A lone tryptophan sits on one helix of this target, a bacterial four-helix bundle protein, in a site that also holds methionines, tyrosines, glutamates and several arginines. Variants of a 63-residue minibinder were compared against it, each built on the best design so far, here called the parent sequence. Every structure and every effect on binding came from computational prediction, with nothing measured.

The target sequence: MAIISFRDLRVWQMAMDLMEDVYRLTRSFPRQEIYGLTSQMRRAAVSIPSNIAEGHTREHRKEFLFHISTAQASLAELQTHLEIALRLNYCSFDKTNPILDRSVSLSKQLYALRNALVRRGTAH

The starting binder: MTKEEFKAKFEELRKKYPVKGLDPKIFEVPDRSFKGDGQEKDQENVLEMFEIFFKRMHKEENQ

Predicted starting complex, target first:
């Protein structure tokens, strides 16, 4: 059943793309940030698809909803980190803006998924 | 699986697909993920996701 795998979820595919973008972007950051902003950004980016994958197999909607909410929080953190990196001139607008655009699209998809899960729970 | 087993599998992935400058702390999974029933499939999914990521980044670095 192709639709039962977390790999078939569009939000997961988008989160993976975003994580890869963040990893590529942060390669150019100053070395003093290896354990600072670079590490924090990469951790936030990894957390998003991890929570989607971890929550997808849960039979109970509340557990999946919790993981989606955690992914949303990590995404907001990552968006803040991207703005910080821009303000510090660690990355260019031209390279960063497409990543920000993907983060916005992912945020919309996570919100939609969360709302769908809430509606299914309240329908009981 | 136990947290120790998960870490061992994670380290196997790092050896198989080395990625430069990667801090393993960014891949830590919360302790609650190893408590309770039904956690093993979640843990396998996360390891599979990590493998996809490491493999892709490793290949990109060696092109």
């Amino acid at each position: 059943m192709a639709i039962i795998s977390f790999r078939d979820l569009r939000v997961w595919q988008m989160a993976m793309d975003l994580m890869e973008d963040v990893y590529r972007l942060t390669r150019s950051f100053p070395r003093q940030e290896i354990y600072g902003l670079t590490s924090q950004m990469r951790r936030a980016a990894v957390s998003i698809p991890s929570n989607i994958a971890e929550g997808h197999t849960r039979e109970h909607r509340k557990e999946f909803l919790f993981h989606i909410s955690t992914a949303q929080a990590s995404l907001a953190e990552l968006q803040t980190h991207l703005e910080i990196a821009l303000r510090l001139n660690y990355c260019s607008f031209d390279k960063t803006n497409p990543i920000l655009d993907r983060s916005v699209s992912l945020s919309k998809q996570l919100y939609a998924l969360r709302n769908a899960l809430v509606r299914r729970g309240t329908a009981h | 699986m136990t947290k120790e087993e998960f870490k061992a599998k994670f380290e196997e992935l790092r050896k198989k697909y080395p990625v430069k400058g990667l801090d393993p702390k960014i891949f830590e999974v919360p302790d609650r993920s190893f408590k309770g029933d039904g956690q093993e499939k979640d843990q396998e999914n996360v390891l599979e996701m990590f493998e996809i990521f490491f493999k892709r980044m490793h290949k990109e670095e060696n092109q």

The first variant, D37K, reversed a charge in the binder's loop. The starting design had no reliable docked position, so D37 had no contacts to assign. Predicted affinity fell, and the mutation was dropped. The lysine version could not be placed reliably either, leaving the decline unexplained.

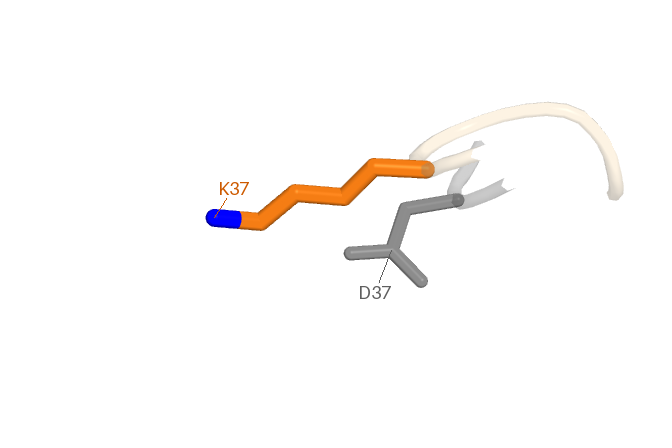
D37K is shown with the old side chain in gray and the new one in orange; blue is for target residues, though none is near enough to appear here. Each close-up shows one of several predicted models, with close polar atoms joined by dashes; the text follows the consensus of the predictions, so the two can differ.

F27L and F50I replaced two phenylalanines, one in the loop and one in the binder's second helix, neither with known partners. This pair also lowered predicted affinity. With the complex still uncertain, there was no telling which ring was missed.

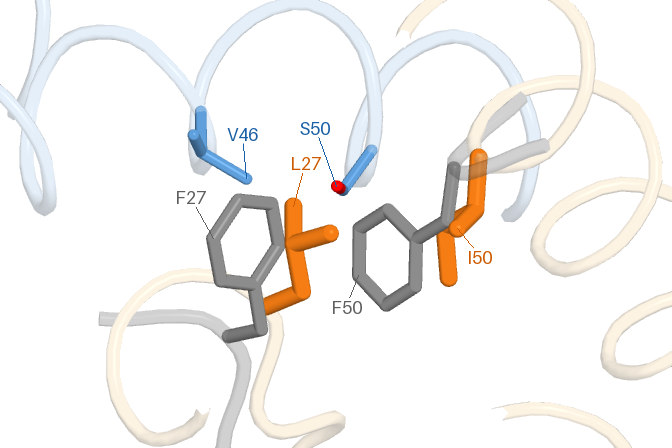
F27L and F50I appear with target residues V46 and S50.

E28N in the loop and E60Q in the second helix neutralized two glutamates whose contacts were likewise unknown. Predicted affinity fell, and no trustworthy pose emerged to explain why.

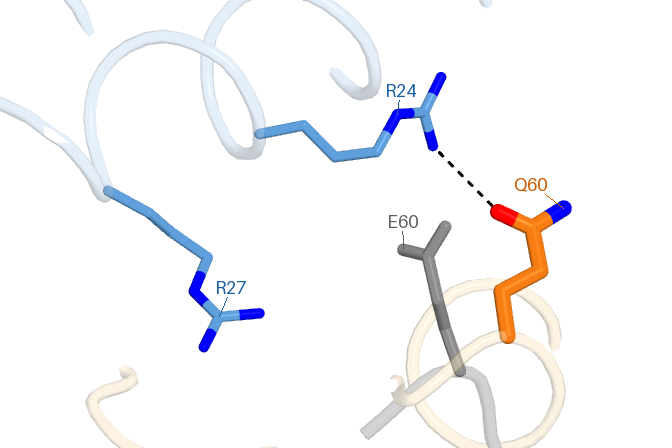
E60Q is drawn beside the target's R24 and R27.

I26D put a short acid in place of a greasy loop isoleucine, again with no assignable contacts. Predicted affinity rose sharply, and this variant became the parent sequence. The binder now had a well-defined pose, with D26 hydrogen-bonding to the target's S39 and lying against its R43 in a salt bridge. Isoleucine can make neither polar interaction, so the aspartate probably gave the loop a specific anchor.

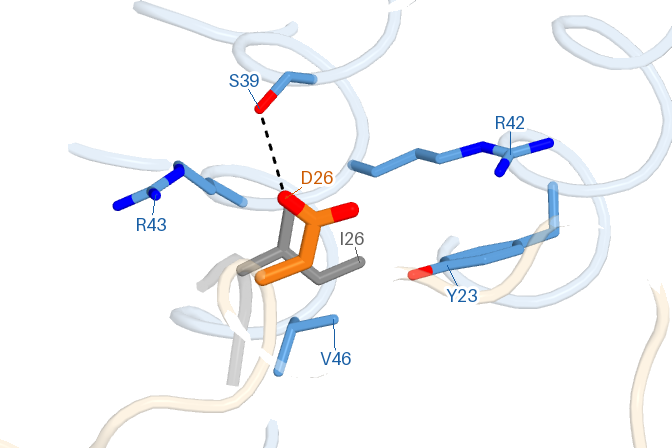
I26D is shown among target residues Y23, S39, R42, R43 and V46.

The next variant combined F27N and E61M. The loop's F27 had rested on target Y23 and V46, while E61, late in the second helix, had formed a salt bridge with target R27. Predicted affinity fell steeply, and the pose became uncertain again. Losing the hydrophobic contact, the charge pair or both could have been responsible.

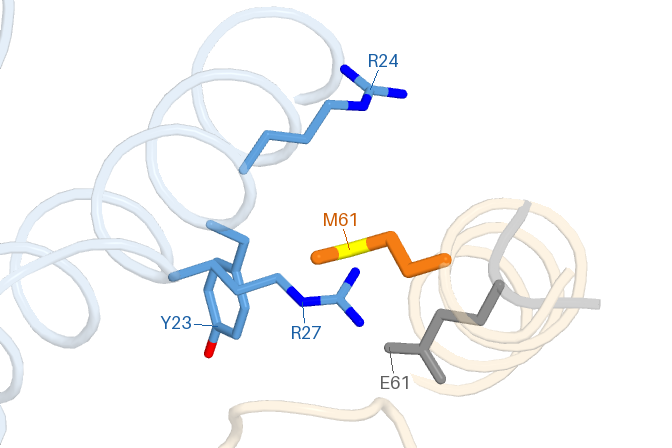
E61M appears with the target's Y23, R24 and R27.

M57Y changed a second-helix methionine that lay against target E20. The result was a large fall in predicted affinity, with no dependable placement of the binder. A rigid, bulky ring may not have fitted where a flexible chain had.

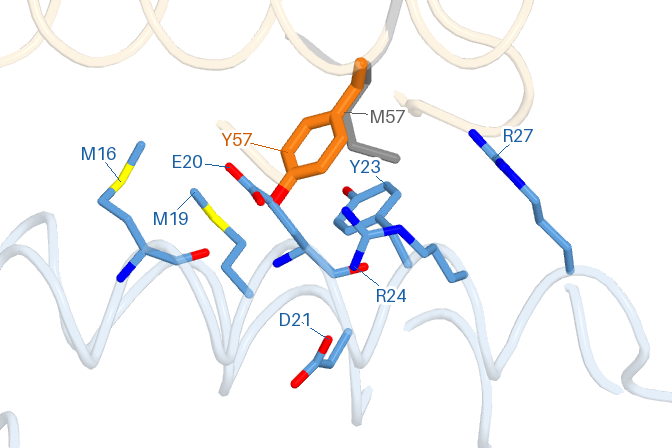
M57Y is overlaid on the parent sequence's pose, near target residues including E20, Y23 and R24.

F50L and M57L placed two leucines on that helix, where F50 had touched target V46 and M57 target E20. Predicted affinity dropped a long way. L50 made no consistent contact and L57 leaned on target Y23, while binder D42 gained a salt bridge to target R58. Poorer packing along the helix is a plausible cause, though the two mutations cannot be separated.

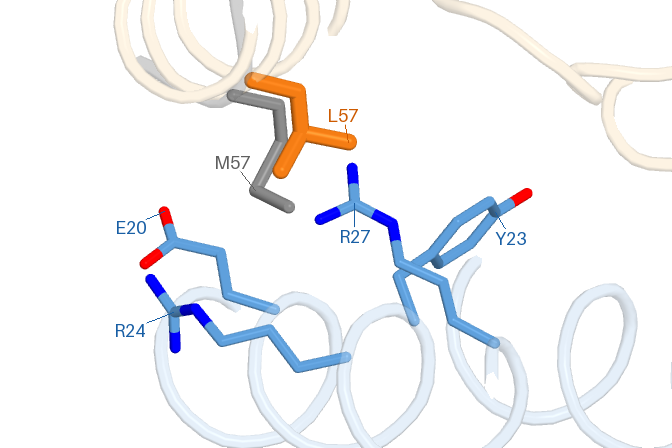
M57L is drawn with target E20, Y23, R24 and R27.

D37K then returned alongside Q39A, near where the loop enters the second helix. Neither original residue had a stable contact with the target. Predicted affinity rose, and both mutations joined the parent sequence. K37 made a backbone hydrogen bond with target R58, binder D42 formed a salt bridge with the same arginine, and A39 found no partner. The pair may have helped this junction settle against the target. D37K alone had hurt the starting design, so the gain could reflect Q39A, the combination, or the pose established by D26.

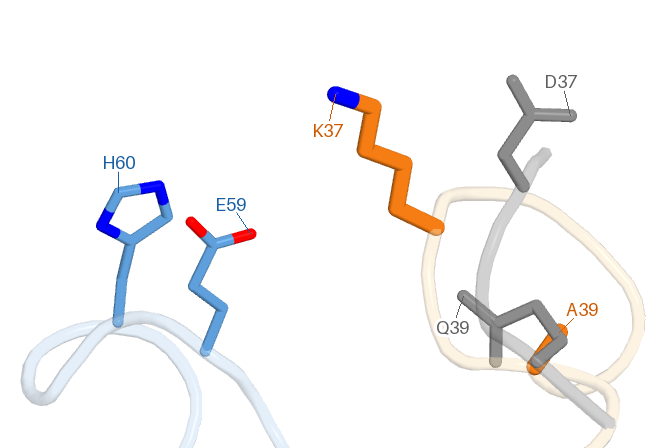
D37K and Q39A are shown near the target's E59 and H60.

F27Y added a hydroxyl to the loop ring that touched target Y23 and V46. Predicted affinity held about level, and phenylalanine stayed. Y27 kept the V46 contact, binder V19 and K20 engaged target Y23, and binder K25 reached target Y35, but D26 lost its salt bridge to target R43. Those shifts may have cancelled out.

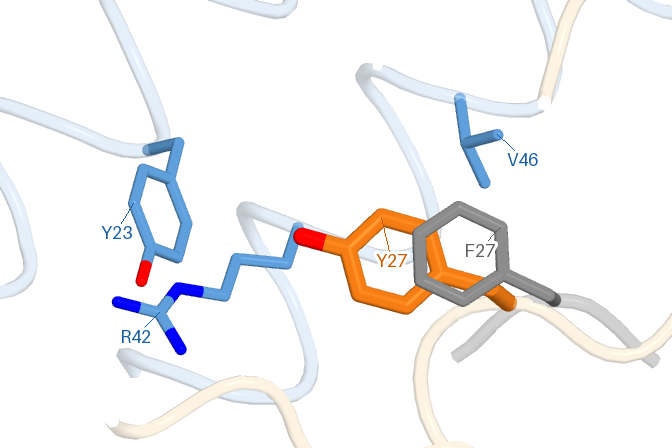
F27Y appears beside target Y23, R42 and V46.

D42G removed a second-helix side chain that had a salt bridge to target R58 and a hydrogen bond to target T57, but also pressed against the negatively charged target E54. Predicted affinity went up, and the glycine was carried forward. G42 only grazed E54 and T57, while binder Q43 gained a hydrogen bond to E54 and binder S33 a backbone hydrogen bond with R58. Relieving charge repulsion and crowding probably let these neighbors approach, outweighing what the aspartate had offered.

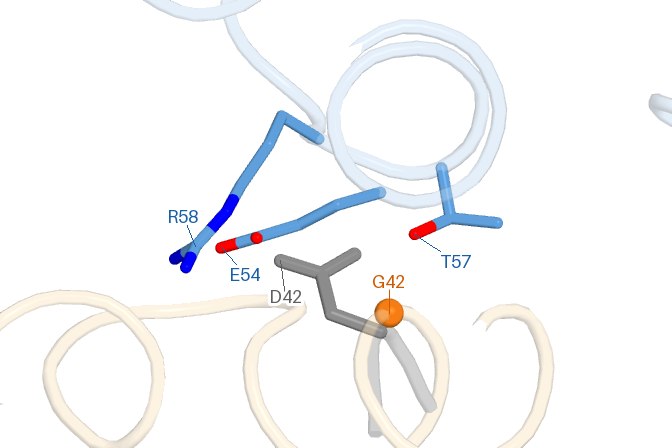
D42G is shown with the target's E54, T57 and R58.

R56V and E61Y altered the far end of the second helix. R56 had been close to another positive charge, target R24, and E61 had paired with target R27. Together they brought predicted affinity down. V56 scarcely reached target E20 and R24, Y61 lay against R27 with a hydrogen bond, and binder D26 switched its hydrogen bond from target S39 to Y23. Any relief from repulsion may have been worth less than the lost salt bridge.

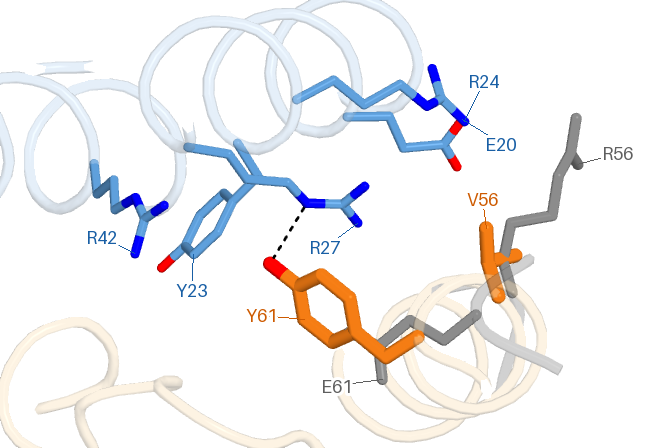
R56V and E61Y are drawn with target residues including E20, R24 and R27.

G38W put the largest side chain on a loop glycine that only brushed target T57 and R58. There was little change in predicted affinity, and the parent sequence stood. W38 lay on R58, and binder V46 and E48 picked up contacts with target E54 and R7, respectively. However, binder S33, K35 and K37 all lost their backbone hydrogen bonds with R58, suggesting an even trade.

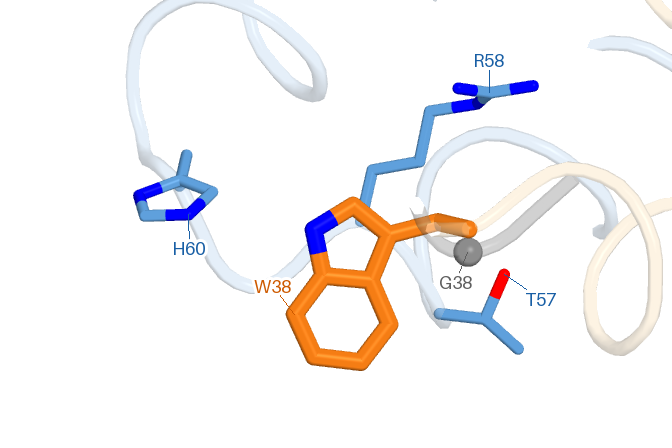
G38W appears with target T57, R58 and H60.

S33V replaced a loop serine that hydrogen-bonded to target E54 and had a backbone hydrogen bond with target R58. Predicted affinity was essentially unmoved, so serine remained. The valine nestled against E54, and binder R32 gained a hydrogen bond to target N51 as binder Q43 lost its bond to E54. This stretch seemed able to swap one set of contacts for another.

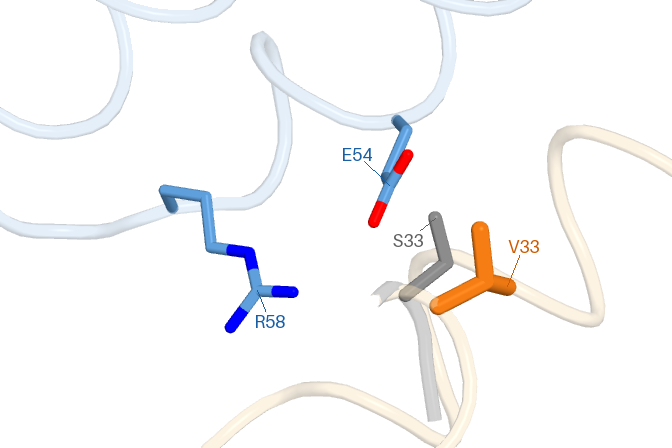
S33V is shown next to the target's E54 and R58.

G42L gave a side chain back to the position that lightly touched target E54 and T57. Predicted affinity fell heavily. Leucine contacted target E54, T57 and R58, and binder N45 gained a hydrogen bond to T57, but the bonds from binder S33 and K35 to R58 and from Q43 to E54 disappeared. Since both aspartate and uncharged leucine did worse than glycine, bulk itself was probably a problem here.

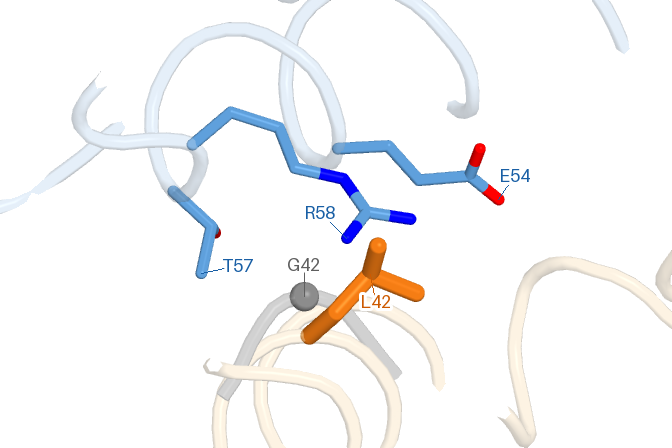
G42L is drawn against target E54, T57 and R58.

Q43R and E61F changed residues near both ends of the second helix, where Q43 had hydrogen-bonded to target E54 and E61 had paired with target R27. A steep fall in predicted affinity followed. The new arginine found no lasting partner, and binder S33 and K35 lost their backbone bonds with target R58. F61 spread over target Y23, R24 and R27, and binder L22 also met Y23, but the added packing apparently could not replace the polar interactions.

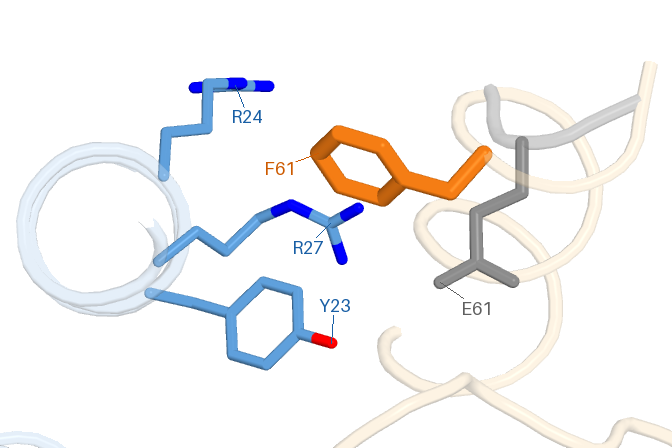
E61F appears with the target's Y23, R24 and R27.

D26V and N45D came next. D26 had engaged target S39 and R43, while N45, in the second helix, touched target F6 and A53 and hydrogen-bonded to the A53 backbone. Predicted affinity declined. V26 rested on target R42, R43 and V46 without polar bonds, and D45 kept F6 but moved its hydrogen bond to target T57. Either could have hurt: valine cannot form a salt bridge, and aspartate lacks asparagine's hydrogen-bond donor.

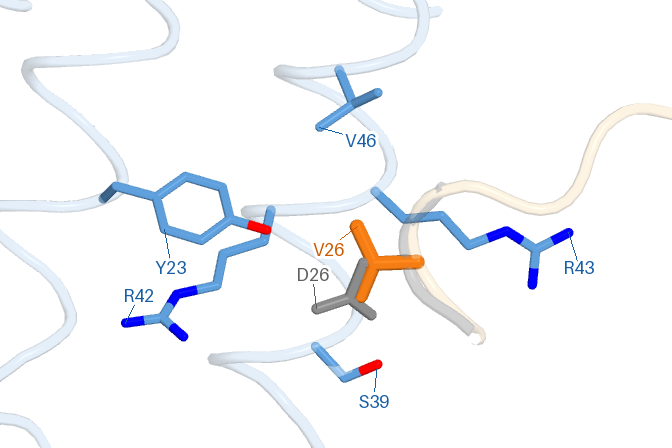
D26V is shown among target Y23, S39, R42, R43 and V46.

R32M and F53Y changed a loop arginine lying on target F66 and a helix phenylalanine set against target M19, E20 and Y23. Predicted affinity plunged, and the binder could no longer be placed with confidence. A hydroxyl forced into a snug site is one possible reason, but the loss of arginine may have mattered too.

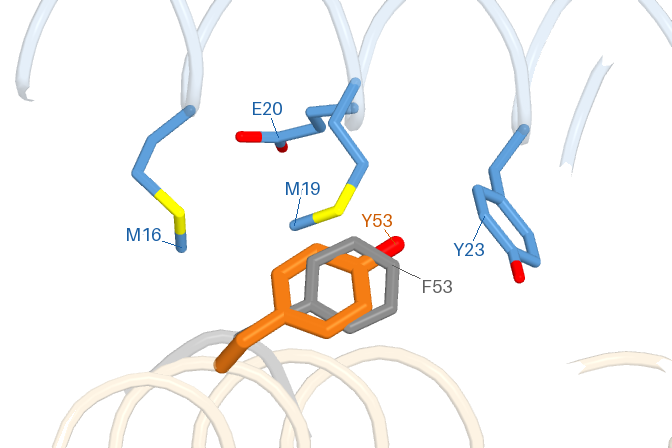
F53Y is drawn with target M16, M19, E20 and Y23.

M49L swapped a mid-helix methionine that touched the target's tryptophan, W12, along with its M16, P49 and S50. Predicted affinity stayed about the same, and methionine was retained. Leucine reached only W12 and M16, while binder G38, V46 and R56 gained contacts with target T57, S50 and E20, respectively. Either hydrophobic side chain seemed adequate.

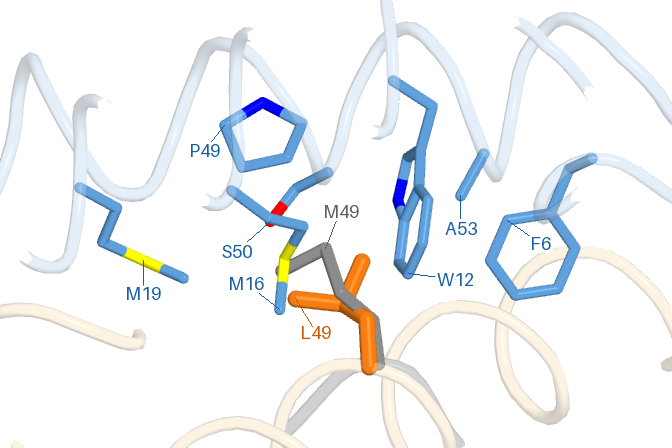
M49L appears with target residues including W12, M16, P49 and S50.

The best design overall carried I26D, D37K, Q39A and D42G, with a confidently modelled interface and predicted affinity far above that of the start.

Its sequence: MTKEEFKAKFEELRKKYPVKGLDPKDFEVPDRSFKGKGAEKGQENVLEMFEIFFKRMHKEENQ

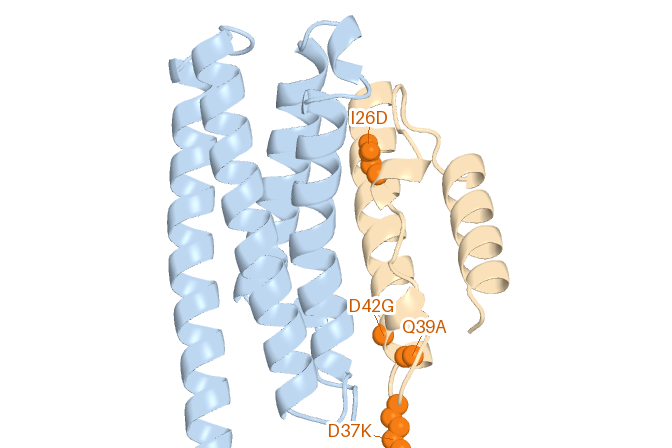
The whole final complex shows the target in pale blue and the binder in pale orange, with side chains that differ from the start as orange spheres.

Against this target, the predictions favored a hydrophobic helix face with polar anchors around it. Binder M49 and I52 covered target W12 and M16, F50 met target V46, and F53 and M57 lay along target E20 and Y23. Leucine was tolerated at 49, as was tyrosine at loop position 27. Tyrosine at 57 was strongly disfavored, and every paired mutation that replaced F50 or F53 lost ground.

The clearest preferences were aspartate at binder position 26, facing target S39 and R43, and glycine at 42, which appeared to leave room for Q43 to reach target E54 and for the loop to make backbone hydrogen bonds with target R58. Binder glutamates 48, 60 and 61 paired with target R7, R24 and R27, respectively. All variants lacking E61 did worse, although each carried a second mutation. The predictions therefore favored keeping acids opposite these arginines, and avoiding both bulk at 42 and the exchange of salt bridges for extra packing.